The target is the delta subunit of a bacterial 2-oxoglutarate ferredoxin oxidoreductase: MAKVSILEKYCKSCGLCIDVCPKKLLEIGDKSNQKGYFTVICKDQDKCTGCALCGMVCPDVAIEVYK

The starting binder is a 126-residue nanobody: QVQLVESGGGLVQAGDSLRLSCAASGRTDSDGPDGWFRQALGKEREFVAVIDDEYDVTYYTDSVKGRFTISRDNAKNTVYLQMNSLKPEDTAVYYCARTKLLYDDDGHYYYHGFYWGQGTQVTVSS

Modelled complex:
């Protein structure tokens, strides 16, 4: 099944992945990483299609997408 | 492994158009998205445009929306970037990229990281 995994230590909360997701499944979460960034979460993994657009736009290479 | 080769760059004047091509060759086993990035002198590489593999869903950085169009020809394994109404601030080396398809220890495939082309220079004079 498709899913998206955010590598929290690399995420810097830029929001590009949120904007690009065609299913609008990503949002800024309420937990910060050790560098103080509120990291992105997926709010409904069951709707993820595995398209990987979010990973493509992430400048910090913080996203793994399973298909 | 995948090899990506960009072409179509050059020197043009503001207002002109260019079409970049990115031909993929080698063992092409990815069905993830393709994209274009650019890097201006003294700046970090930035996202320009992406297109997904299945539905041709596109997304563009704000500064190019309405002027640039990404497209794909699957029969030629080629991705294009049509650049219209070029501005001097579009001057950069343009890179095409494809996500890497990786394999975990449990046999699951996932996308992480990029294959990059060599880059093609686009210079827009005023």

The site combines helical residues of the target (V20, L53, M56, V57), the loop residue V61 and a stretch from E64 to K67. The nanobody meets it with all three CDR loops and some framework. Numbering is sequential along each chain, without an antibody scheme.

All structures and binding outcomes here are computed predictions, not measurements. Every mutation is in the nanobody, and each mutant is compared with the parent, the best design so far.

We begin with D52L and Y111F. D52 rests on the target's L53, while Y111 touches A52 and K67 and forms a backbone hydrogen bond with V65. Predicted affinity falls sharply. The mutant has no reliable modelled pose, so contacts cannot explain the loss.

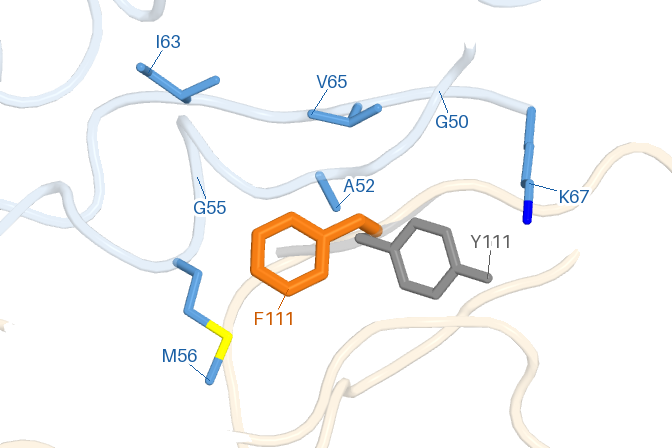
Y111F near target A52, V65 and K67, with the old side chain gray, the new one orange and target residues blue. Each close-up shows one of several predicted models, with close polar atoms joined by dashes; the description keeps to bonds found in a majority of the models.

D34S and T99P change a residue that grazes the target's M56 and one that sits against it. This mutant scores above the parent and replaces it. Both contacts stay much the same. Proline may stiffen CDR3 in a useful shape, though either mutation could be responsible.

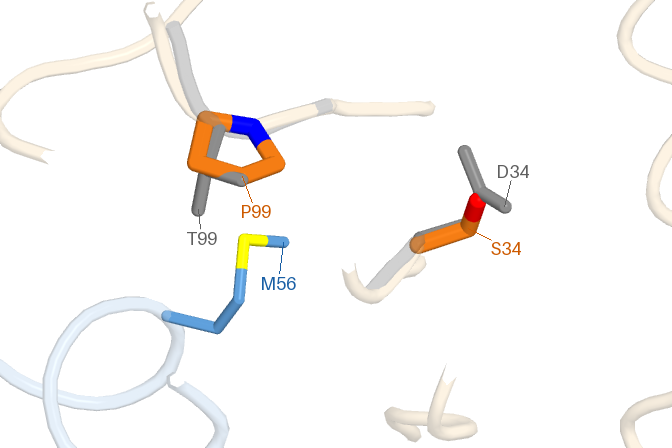
T99P and D34S beside target M56.

Next come G113P and F114L. G113 skims the target's V61, and F114 covers both M56 and V61. Predicted affinity falls. Leucine reaches only M56, and nearby H112 loses its hydrogen bond to the V61 backbone. A smaller side chain and a constrained loop could both loosen the hold on V61.

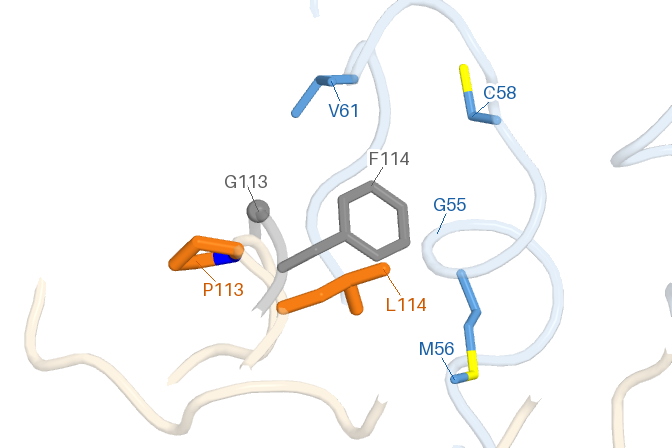
F114L and G113P with target M56 and V61.

R98S is paired with H112Y. R98 only brushes the target's M56, whereas H112 nestles among L7, V61 and E64 and hydrogen-bonds to the V61 backbone. The result scores far below the parent. Tyrosine makes only glancing contact and F114 leaves V61, suggesting that the larger ring fits less readily here.

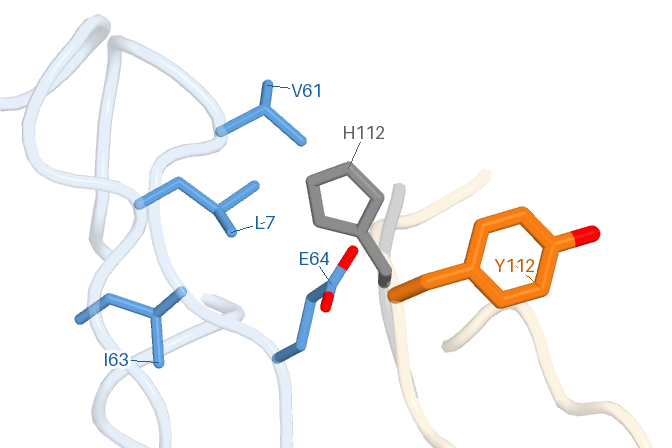
H112Y among target L7, V61 and E64.

Another mutant combines S34G, Y59G, D104E and F114E. Y59 lies on the target's D19 and V20, and F114 on M56 and V61; S34 and D104 graze M56 and Y66, respectively. Predicted affinity drops steeply. Glycine at 59 loses contact, and glutamate at 114 keeps only M56. Removing both rings and placing a charge on a greasy surface probably adds up.

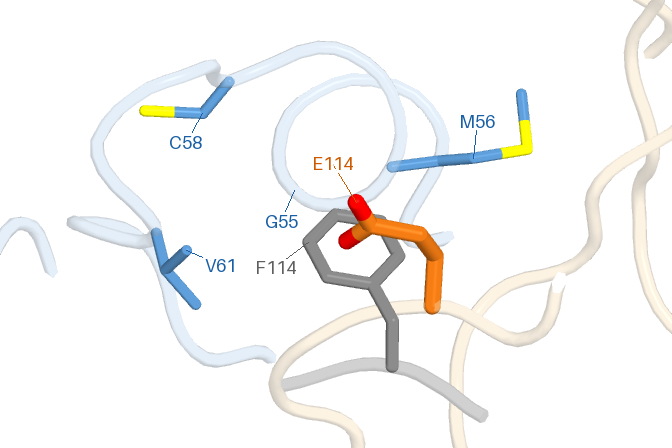
F114E beside target M56 and V61.

S34E and D104R revisit those light contacts with the target's M56 and Y66. The pair scores below the parent. Arginine gains a salt bridge to E64 and a hydrogen bond to Y66, but the binder's H108 leaves Y66. Exposed polar bonds compete with water and may not repay lost packing.

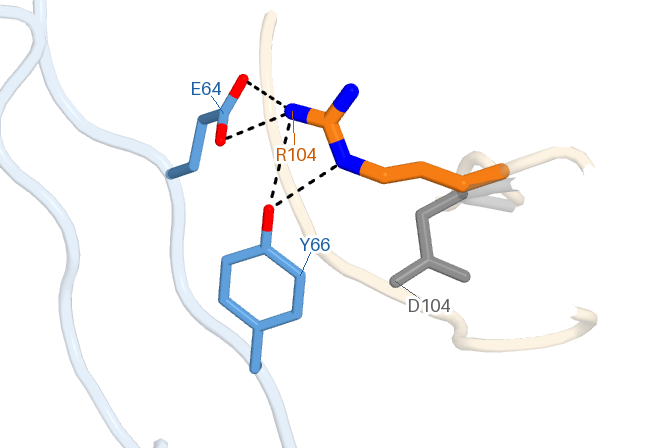
D104R with target E64 and Y66.

Y109H and Y110N replace neighbouring tyrosines. Y109 skims the target from V65 to K67, and Y110 lies across E64 and Y66. Predicted affinity falls a long way. Histidine gains a backbone hydrogen bond with K67, but asparagine touches only Y66, so reduced coverage of the strand may be the cost.

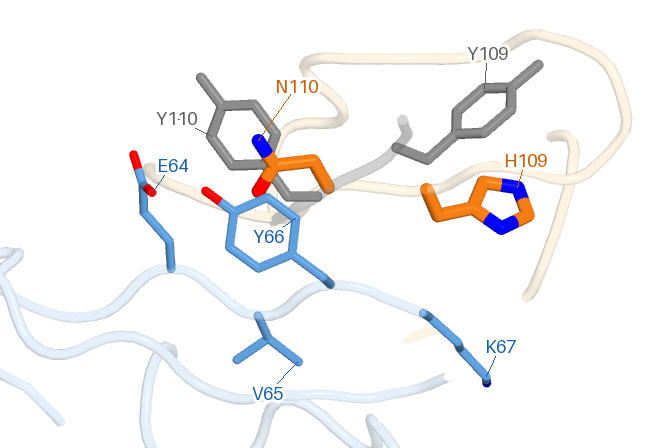
Y110N and Y109H along target E64, V65, Y66 and K67.

In CDR2, Y55G removes a side chain with no lasting target contact, and V57I enlarges one that meets the target's P22 and L53. Predicted affinity rises, making this the parent. Isoleucine keeps both partners, and the binder's F47 now reaches L16. The extra carbon may fill this hydrophobic patch better, or glycine may relax the loop.

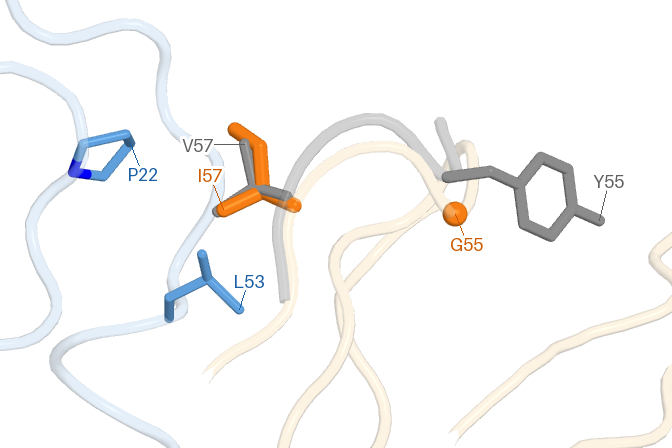
V57I and Y55G, with target P22 and L53.

P33R, I51N, Y109R and G113L arrive together. P33 sits on the target's C51, A52 and M56; the others lightly touch L53, the V65–K67 stretch and V61, respectively. This mutant scores far below the parent. Both arginines hydrogen-bond to target backbone but bring positive charge near K67. Repulsion is a plausible cause, as is F114 slipping off V61.

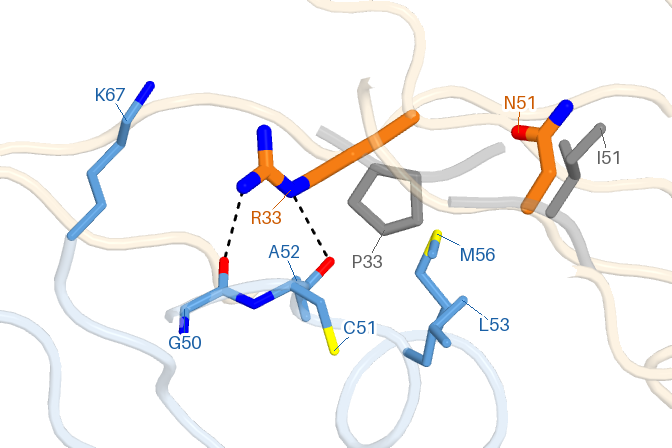
P33R and I51N near target C51, A52, L53, M56 and K67.

G35Y and F114N alter a glycine at the edge of the target's M56 and the ring spanning M56 and V61. Predicted affinity falls heavily. Tyrosine contacts A52, L53 and M56 and bonds to the C51 backbone, but the pose shifts and asparagine misses V61. The added bulk may push the nanobody out of position.

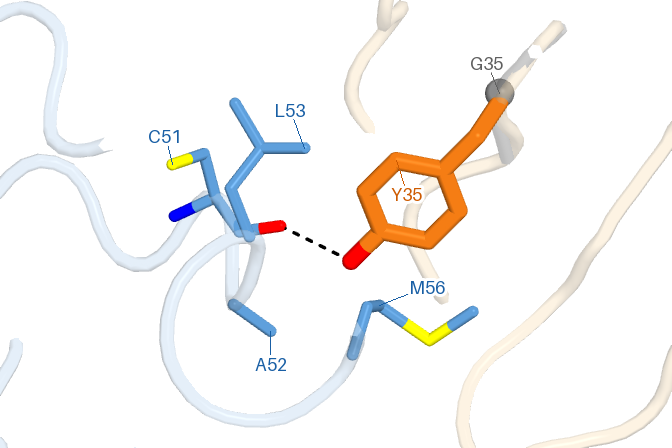
G35Y near target C51, A52, L53 and M56, with the old binder laid onto the new pose.

D52L returns, now with D31G. D52 touches the target's L53, while D31 has no stable partner. The mutant scores below the parent. Leucine reaches C51 as well as L53, but the binder's P33 loses C51 and F47 loses L16. These exchanges offer no clear explanation.

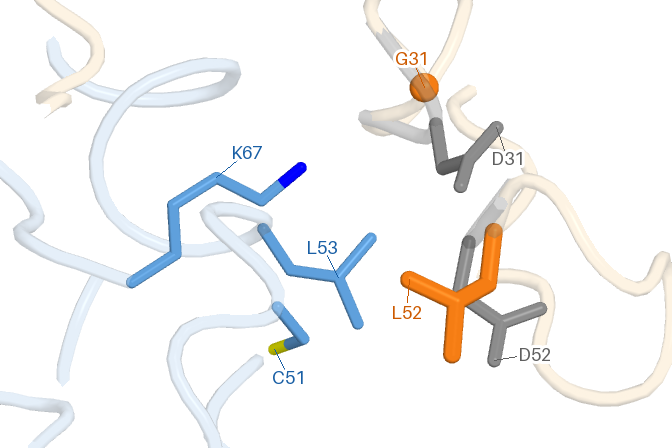
D52L and D31G, with target C51, L53 and K67.

A97I, P99L, Y110M and H112Y all lie in CDR3. A97 grazes the target's M56 and P99 rests on it; Y110 covers E64 and Y66, and H112 holds L7, V61 and E64. Predicted affinity falls. The new residues keep or extend these contacts, and this time tyrosine retains the V61 hydrogen bond. However, the binder's F37 leaves M56 and H108 leaves Y66, perhaps displaced by crowding.

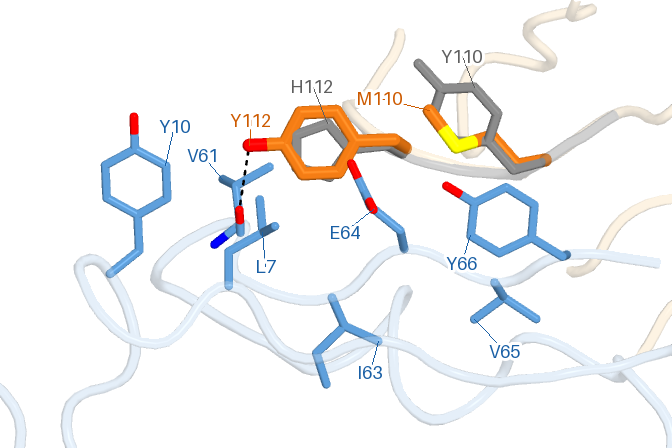
H112Y and Y110M with target L7, V61, E64 and Y66.

R98Y and H112L again change the light touch on the target's M56 and the histidine bonded to V61. They score below the parent. Leucine keeps only E64, and its side chain cannot hydrogen-bond. New bonds from the binder's D104 and H108 apparently fail to compensate.

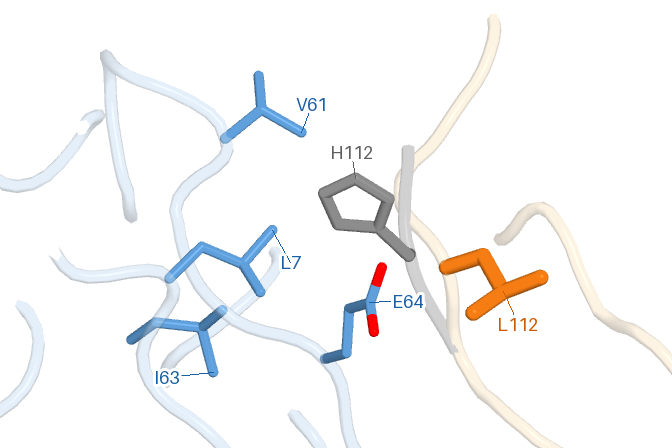
H112L among target L7, V61 and E64.

P33I, S34D, Y110E and Y111D act on two loops. P33 and S34 border the target's C51, A52 and M56 patch, while the tyrosines line E64 to K67. Predicted affinity plunges. No trustworthy pose emerges, so blaming the acids that replace rings near E64 is only a guess.

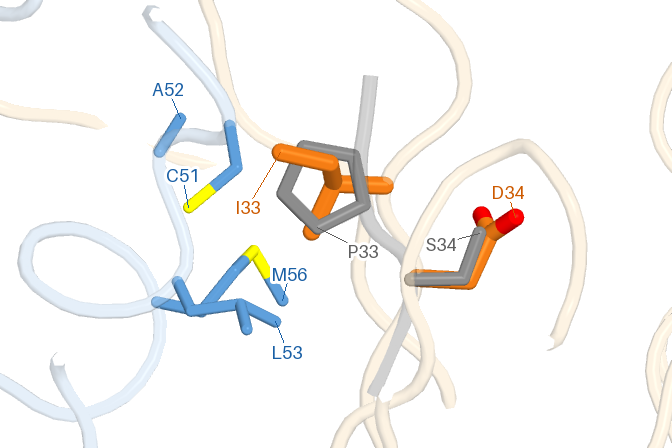
P33I and S34D near target C51, A52, L53 and M56, with the mutant laid onto the parent's pose.

Then come G32A, E54S, Y59R and L101G. In this parent, only Y59 has steady target contacts, with D19 and V20. The mutant scores above the parent and is carried forward. Arginine lies along V20 and P22 and hydrogen-bonds to the V20 backbone, while the binder's P33 loses its contacts. A long side chain with a polar tip seems to suit this helix end, though the other mutations may contribute.

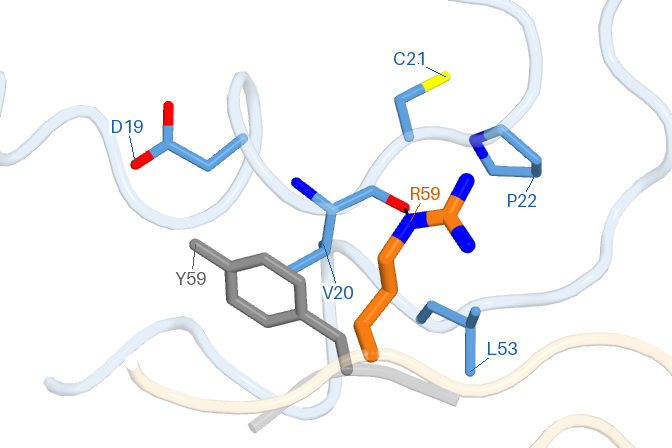
Y59R beside target D19, V20 and P22.

I51V, R98K, Y109L and F114G follow. I51 and R98 graze the target's L53 and M56. Y109 now rests on K67 with a backbone hydrogen bond, and F114 still spans M56 and V61. Predicted affinity falls dramatically. Leucine loses the bond and glycine loses contact altogether, probably leaving a hydrophobic gap.

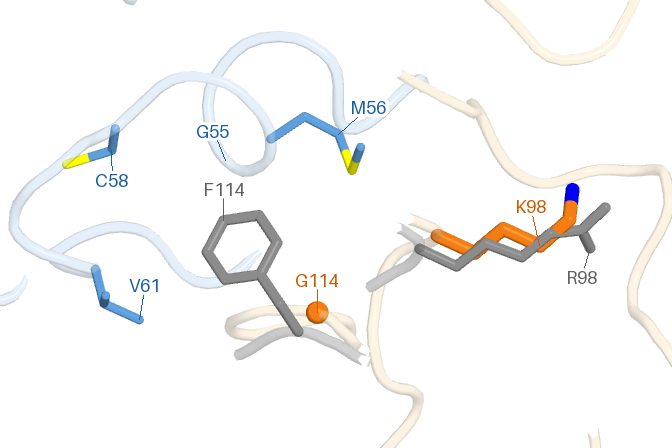
F114G and R98K, with target M56 and V61.

R59M and Y109L change the residues bonded to the backbones of the target's V20 and K67. This mutant scores below the parent. Methionine touches D19 and V20, and leucine only skims the strand. Both hydrogen bonds disappear, which likely explains the decline.

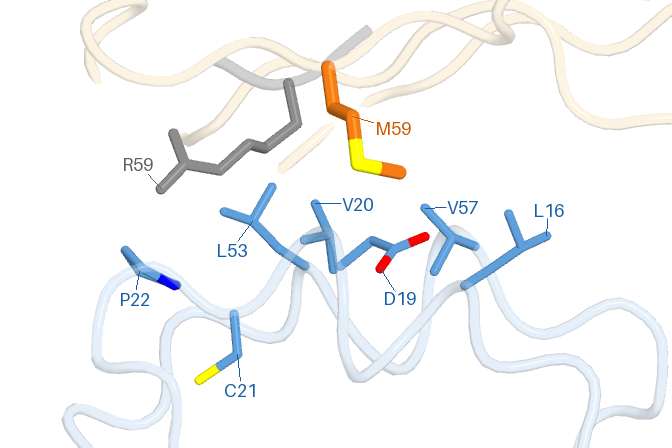
R59M near target D19, V20 and P22.

The best design overall carries G32A, D34S, E54S, Y55G, V57I, Y59R, T99P and L101G. Its modelled interface is confident, and its predicted affinity is far above the starting nanobody's.

Its sequence is: QVQLVESGGGLVQAGDSLRLSCAASGRTDSDAPSGWFRQALGKEREFVAVIDDSGDITRYTDSVKGRFTISRDNAKNTVYLQMNSLKPEDTAVYYCARPKGLYDDDGHYYYHGFYWGQGTQVTVSS

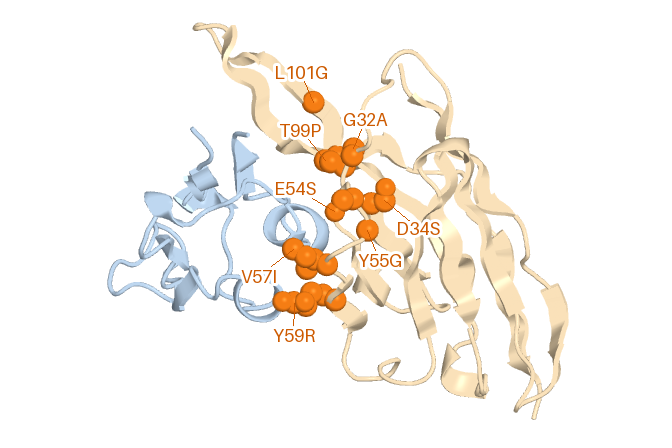
The final complex, with the target pale blue, the binder pale orange and side chains that differ from the start as orange spheres.

The predictions favor a hydrophobic centre, with the binder's F37, F47, V50, I57 and P99 covering the target's L53, M56, V57 and their neighbours. They also favor phenylalanine at 114, since every replacement loses V61 and appears in a lower-scoring mutant.

Around that centre, they favor histidine at 112 to bond to the target's V61, and tyrosines at 109 to 111 along E64 to K67. Arginine at 59 suits the target's V20 backbone, and the binder's D53 pairs with K67.

Avoid small or charged residues at 114, bulk at 35, positive charge near the target's K67, and new polar bonds that cost existing packing. Because mutations always came in groups, these preferences remain inferences about individual positions.